User: The target is a flavin reductase family protein from Actinomycetes.

Target sequence: MTQALQRAAITGDDFRYAFRAHPAGVAIVTADDGSGPVAMTVSSVASVSMDPPTLVFSASALSSSTPTITRVDTLVVHLLSAQDVELAKLCAQSGSERFGPLVDWRRLPTGEPYYPDAHWLRGKVTQHVAVNGATLLIVEALEGKPRSEGPRSEPTPLVYHSRKWHTLGERSVMPERVSPFCLVYGRDE

Starting binder: SDEADEAYDKLAPYLFPDERKFVQEALEQLRGAPRSREIFIAVATVILNQMGRPVTVEELQAIADS

The two are predicted to dock like this:
């Protein structure tokens, strides 16, 4: 019997391999349930809506920060740009001093730890969704870094790709391509 | 019917069986909640990205609205 050329179930390893070249944006979540501050790097952040401003992120069961993050009522989400690459590296490194004396971190008046130089948003956790060995947290943003304290020019993106940290700029702008018909047939006429 | 369930029904034909399982688990936890449709679409987006399907909220929204 001939099986049609249709998509079959892909293995987890094949799936992971296919996505090794897919770039991911970078965020950091900080929280403190009273037992000390934690920080966790996340790459699965989605916007729910602008009114009220709401986002979703995923906390892996494998992270040592997840118990605190899933227990708190409020936390801080940091959407990183290229200027934040050293912070991103710090928070992605196992066993690092994320709240040490050489790190510029502070507490909000409400008690949450945060990194003041990043684009931070303080939010209230409104729901948890447990799926596939992770807890997804729905967060309503309550306040954030004032726009007047941000950089005057638009920050460049921070992207994690092929196990390396990248940014986008003029050198990474791809040229506009002419139509395939122009490149193959009839070009220069 | 719940607005999240309606969105799921539009998405389901595009999902593989294992994706459908996890998206349904999320649907059950969100059913009846305020803003269940908006939250479900964003949650489904995160789930599918974690499973390695690179989708956006806007793409899933467009399917749910079809």
């Amino acid at each position: 019997m001939t099986q049609a050329l249709q998509r079959a179930a892909i293995t987890g390893d094949d799936f992971r391999y296919a996505f090794r070249a897919h770039p991911a944006g970078v965020a950091i979540v900080t929280a403190d349930d009273g037992s000390g501050p934690v920080a966790m790097t996340v790459s699965s952040v989605a916007s729910v809506s602008m009114d009220p401003p709401t986002l979703v992120f995923s906390a892996s069961a494998l992270s040592s920060s997840t118990p605190t993050i899933t227990r708190v009522d409020t936390l801080v989400v940091h959407l990183l740009s290229a200027q934040d690459v050293e912070l991103a590296k710090l928070c992605a490194q196992s066993g690092s001093e994320r709240f040490g004396p050489l790190v510029d971190w502070r507490r909000l008046p409400t008690g949450e730890p945060y990194y003041p130089d990043a684009h931070w948003l303080r939010g209230k956790v409104t729901q948890h969704v447990a799926v596939n060995g992770a807890t997804l947290l729905i967060v309503e943003a309550l306040e954030g870094k004032p726009r007047s304290e941000g950089p005057r020019s638009e920050p460049t993106p921070l992207v994690y790709h092929s196990r390396k940290w990248h940014t986008l700029g003029e050198r990474s702008v791809m040229p506009e391509r002419v139509s395939p018909f122009c490149l193959v047939y009839g070009r220069d006429e | 019917s719940d607005e999240a369930d309606e969105a799921y029904d539009k998405l389901a034909p595009y999902l593989f069986p294992d994706e459908r399982k996890f998206v349904q688990e999320a649907l059950e936890q969100l059913r009846g909640a305020p803003r269940s449709r908006e939250i479900f679409i964003a949650v489904a987006t995160v789930i599918l990205n974690q499973m390695g399907r690179p989708v956006t909220v806007e793409e899933l929204q467009a399917i749910a609205d079809s």

Model: All structures and binding outcomes discussed here are computed by a model, not measured.

User: What happens with Q29I and E38N in the binder?

Model: Q29, on helix 2, lies against target V129 and hydrogen-bonds to the backbone of target A130. E38, on helix 3, rests on target V48. Predicted binding is far weaker, so the starting design remains the template. The variant has no reliable placement. Isoleucine cannot make the side-chain hydrogen bond, which may matter, but either swap could be responsible.

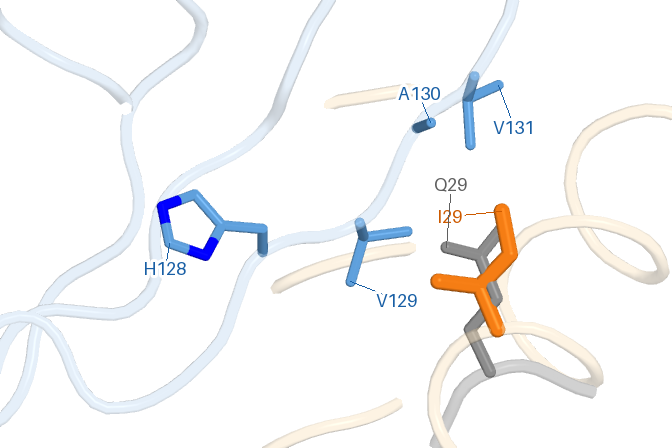
Q29I, with the old side chain gray, the new one orange, and target H128, V129, A130 and V131 blue. These views use one predicted model apiece and draw its polar contacts as dashes; a bond that most other predictions lack is treated as absent in the text.

User: What about F22Y with R53F?

Model: F22, on helix 2, sits against target V131 and N132, while R53, in a loop, grazes target F15 and F19. The calculation strongly disfavors the pair and leaves the binding position uncertain. Tyrosine's hydroxyl may be awkward to bury, though its effect is not isolated.

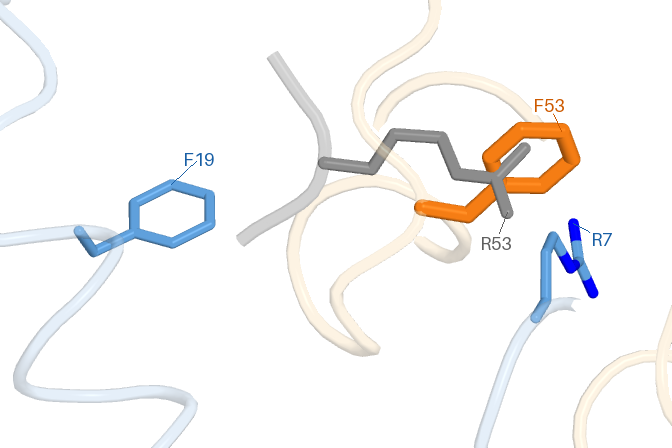
R53F with target R7 and F19.

User: And A26W with L30N?

Model: Both are on helix 2, where A26 brushes target V129 and V131, and L30 leans on target V129. By the model, this variant is much less likely to bind. No dependable contacts emerge. Tryptophan may crowd the target's strand, or polar asparagine may spoil a hydrophobic contact.

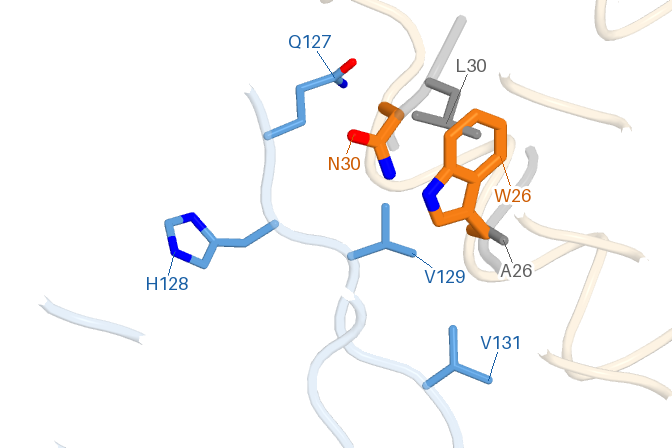
L30N and A26W overlaid on the template's pose, with target Q127, H128, V129 and V131.

User: What does E38P do alone?

Model: It replaces the helix 3 glutamate lying against target V48. The swap is predicted to be very damaging, and the model cannot place the binder with confidence. Proline lacks a backbone amide hydrogen and restricts the chain, so it may distort this end of the helix as well as removing glutamate's contact.

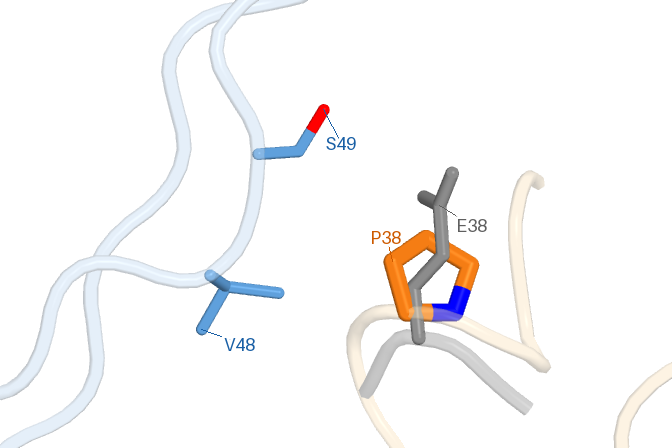
E38P beside target V48 and S49.

User: How do L30F and Q50H fare?

Model: L30 contacts target V129. Q50, on helix 3, rests on target S44 and hydrogen-bonds to target S58. Predicted binding is much weaker, with no trustworthy bound arrangement. Rigid rings may fit poorly where more flexible side chains sit, but the two effects cannot be separated.

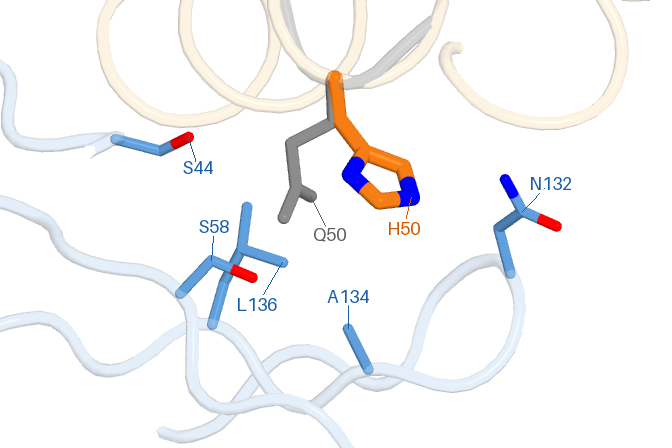
Q50H overlaid on the template's pose, with target S44, S58, N132, A134 and L136.

User: What about F22A and R35Y?

Model: F22 covers target V131 and N132. R35, in the loop before helix 3, hydrogen-bonds to target S49 and T54 and lies against target P52. The variant is heavily disfavored by the calculation, and its contacts are unresolved. Alanine gives up the ring's hydrophobic surface, and tyrosine probably cannot reproduce arginine's hydrogen bonds; either loss might suffice.

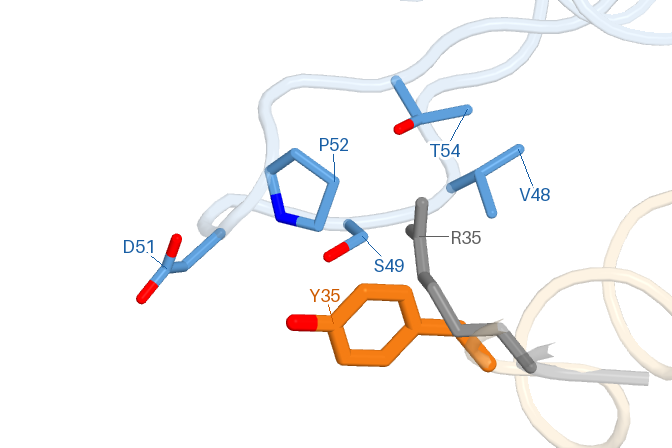
R35Y with target V48, S49, D51, P52 and T54.

User: And A26G with R53E?

Model: Both residues make only glancing contacts, A26 with target V129 and V131, and R53 with target F15 and F19. The pair is predicted to be highly damaging, leaving no convincing complex. Such light contacts do not explain the result. Glycine might loosen helix 2, or the charge reversal might be unfavorable.

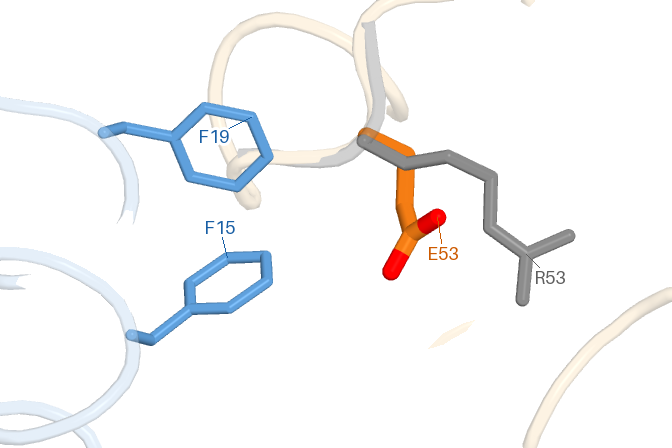
R53E overlaid on the template's pose, with target F15 and F19.

User: What happens with A42M?

Model: A42, on helix 3, sits against target V48. With methionine there, the binder is far less likely to bind, by the model, and finds no clear position. The helix probably passes too close to the target's strands to admit a long side chain.

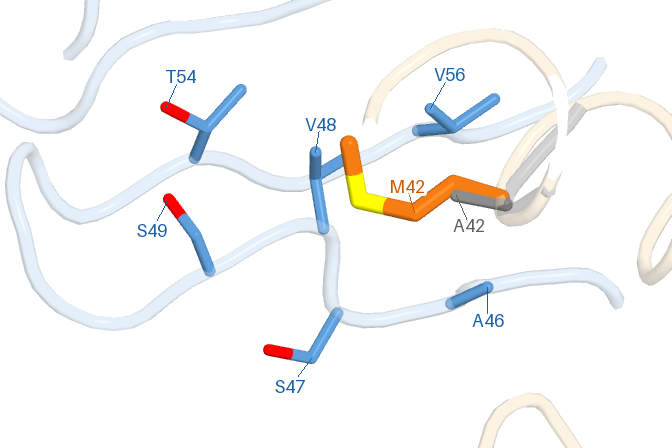
A42M overlaid on the template's pose, with target A46, S47, V48, S49, T54 and V56.

User: How about E38R?

Model: This reverses the charge of the binder residue touching target V48. Predicted binding is far weaker, and no new contacts can be trusted. Variants with asparagine and proline here also lose, suggesting that glutamate's charge or shape matters. A negative charge can stabilize the start of a helix, but the valine contact alone explains little.

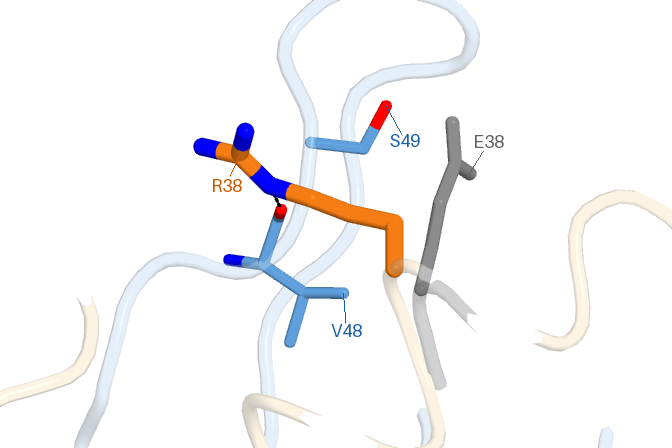
E38R beside target V48 and S49.

User: And R35K with R53Q?

Model: R35 hydrogen-bonds to target S49 and T54 and meets target P52; R53 skims target F15 and F19. The calculation strongly disfavors this variant and yields no reliable placement. Lysine keeps the charge but lacks arginine's flat, branched array of hydrogen-bond donors, so charge alone may be insufficient. R53Q could also contribute.

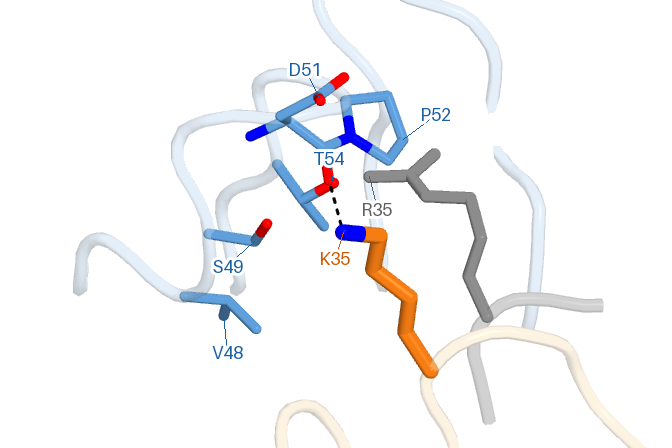
R35K with target V48, S49, D51, P52 and T54.

User: What do F16I and I39T do?

Model: F16, in a binder loop, has no lasting contact with the target, while I39, on helix 3, presses against target I138. Together the swaps are predicted to be very damaging, and the interface is left undefined. Smaller, polar threonine plausibly suits that hydrophobic spot poorly, although F16I might also disturb the binder's fold.

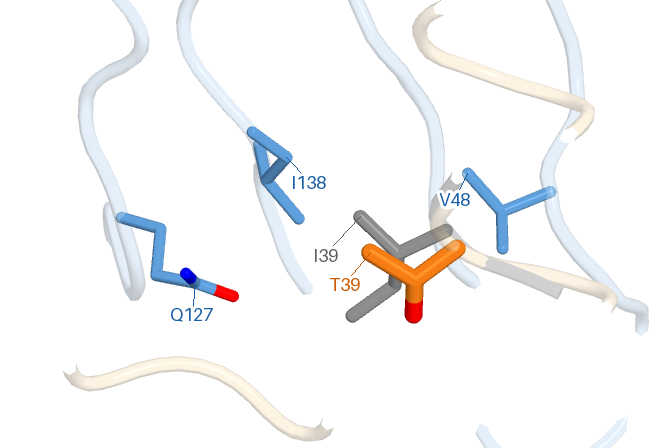
I39T overlaid on the template's pose, with target V48, Q127 and I138.

User: What about Q50K with G52A?

Model: Q50 touches target S44 and hydrogen-bonds to target S58. G52, in the following loop, makes no consistent target contact. Predicted binding is much weaker, without a dependable bound structure. Lysine may be too long or wrongly charged for the site, or alanine may strain a turn that needs glycine.

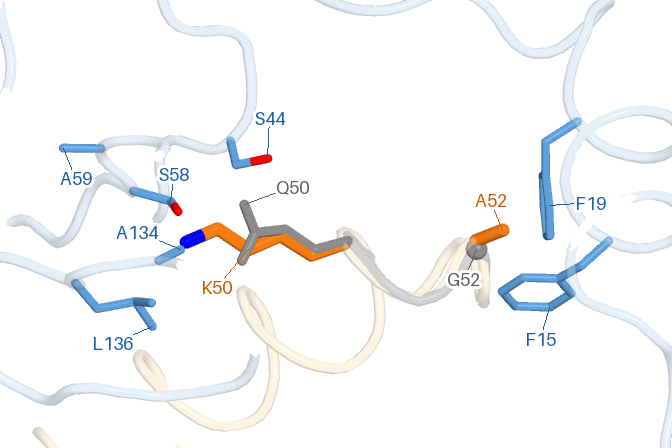
Q50K and G52A overlaid on the template's pose, with target F15, F19, S44, S58, A59, A134 and L136.

User: And A33S combined with E38P?

Model: A33, in a binder loop, brushes target Q127, and E38 rests on target V48. By the model, the variant is much less likely to bind, and its position is uncertain. E38P alone causes a large predicted loss, so it is the likely cause here, and serine does not rescue it.

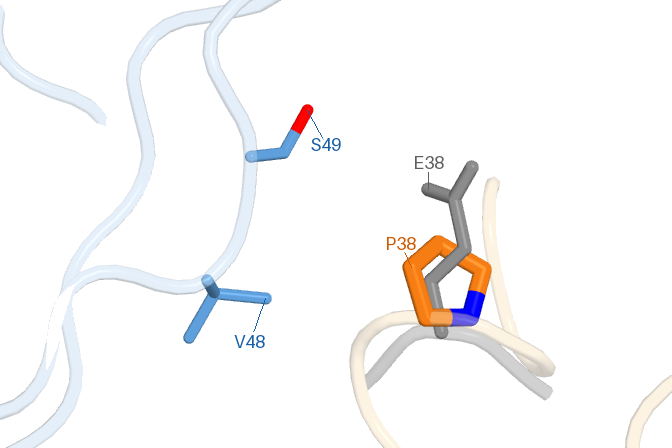
E38P with target V48 and S49.

User: How do A33K and A42G fare?

Model: A33 lightly touches target Q127, and A42 sits against target V48. Predicted binding is stronger, and this variant becomes the template. K33 still only grazes target Q127, while G42 lightly meets target A46, V48 and V56. Losing the methyl group may let helix 3 settle against the strands, despite glycine's usual cost to a helix. That fits the A42M result, but neither swap appears alone, so neither can take the credit.

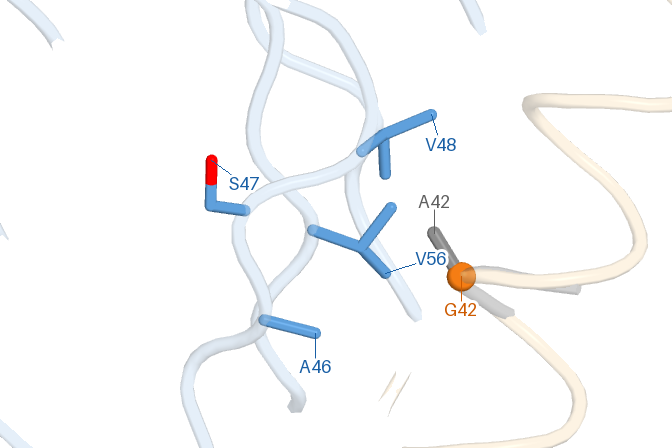
A42G with target A46, S47, V48 and V56.

User: What does E38P do on this template?

Model: Here E38 only skims target V48 and S49. The swap is again strongly disfavored by the calculation, with no credible placement, so the template keeps E38. So large a loss at so light a contact suggests an effect on the binder's own structure.

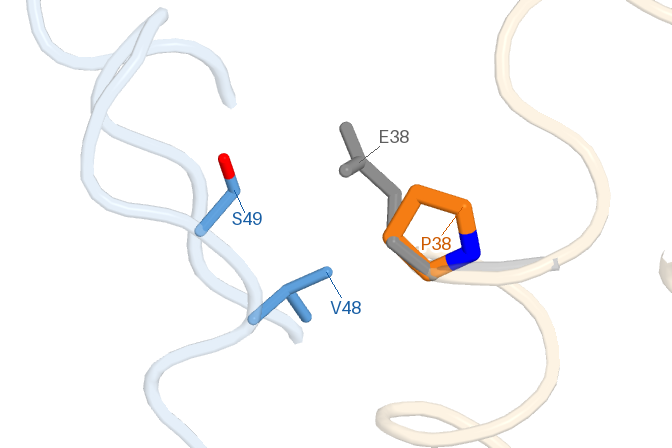
E38P overlaid on the template's pose, with target V48 and S49.

User: What about F16L?

Model: F16 is the binder loop residue with no persistent target contact. The swap is predicted to be advantageous and joins the template. L16 has no regular contact either, so the interface does not explain the gain. Leucine may fit the binder's own fold better. The result also hints that losing the ring is not what harms the variant with F16I and I39T.

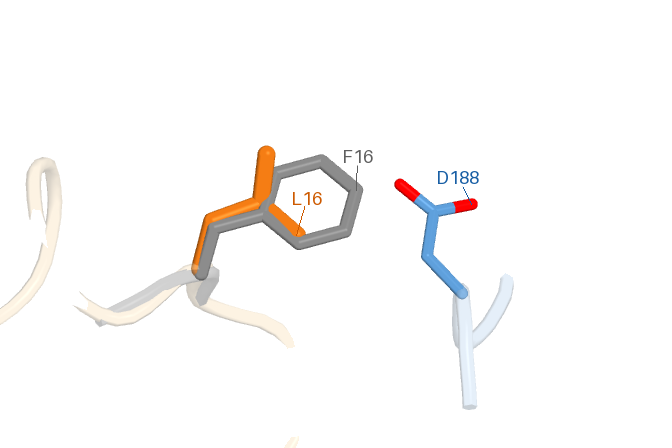
F16L with the two binders superimposed, alongside target D188.

User: And Y14V with Q50D?

Model: Y14, on helix 1, makes no sustained target contact, and Q50 hydrogen-bonds to target S58. The calculation favors the pair, and both swaps are kept. V14 has no lasting contact, but D50 hydrogen-bonds to both target S44 and S58, and binder V46 now also rests on target S58. A short carboxylate plausibly suits two serine hydroxyls better than glutamine, histidine or lysine does, though Y14V may share the credit.

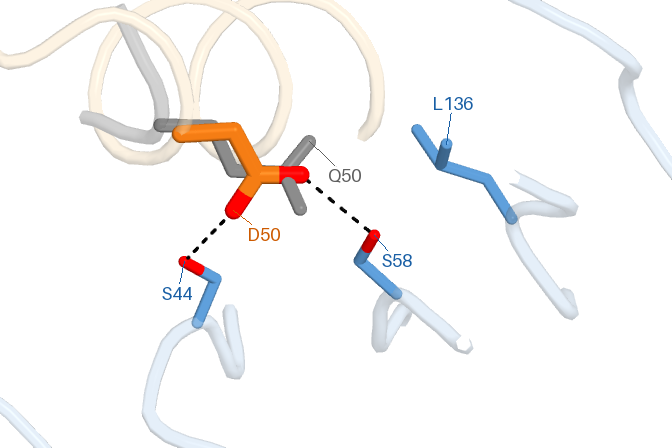
Q50D with target S44, S58 and L136.

User: Which design is best overall, and what does this target want?

Model: The best carries Y14V, F16L, A33K, A42G and Q50D. Its predicted binding is far stronger than the starting design's, and its interface is modelled with confidence.

Final binder: SDEADEAYDKLAPVLLPDERKFVQEALEQLRGKPRSREIFIGVATVILNDMGRPVTVEELQAIADS

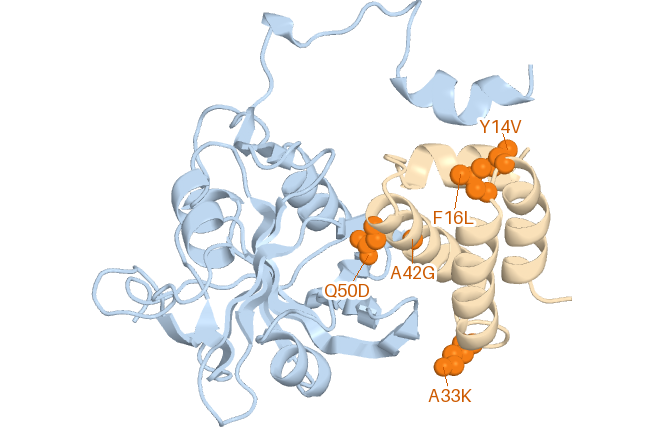
The whole final complex, with the target pale blue, the binder pale orange and the side chains that differ from the start as orange spheres.

The predictions favor two helices laying hydrophobic side chains across the target's strands. On binder helix 2, F22 covers target V131 and N132, and L30 meets target V129. On helix 3, I39, V43, V46 and I47 together cover target V56, V131, L136 and I138, while binder T45 meets target A46 and binder E38 meets target V48.

Around that patch they favor well-matched hydrogen-bonding groups on the binder: glutamine at 29 for the backbone of target A130, arginine at 35 for target T54, and aspartate at 50 for target S44 and S58. They also favor keeping binder position 42 very small, and leucine over phenylalanine at 16.

The clearest things to avoid, by the model, are proline or arginine at binder position 38 and a long side chain such as methionine at 42. Paired swaps also argue, less directly, against polar residues at 30 or 39, histidine or lysine at 50, and replacing binder F22, A26, Q29, R35 or R53.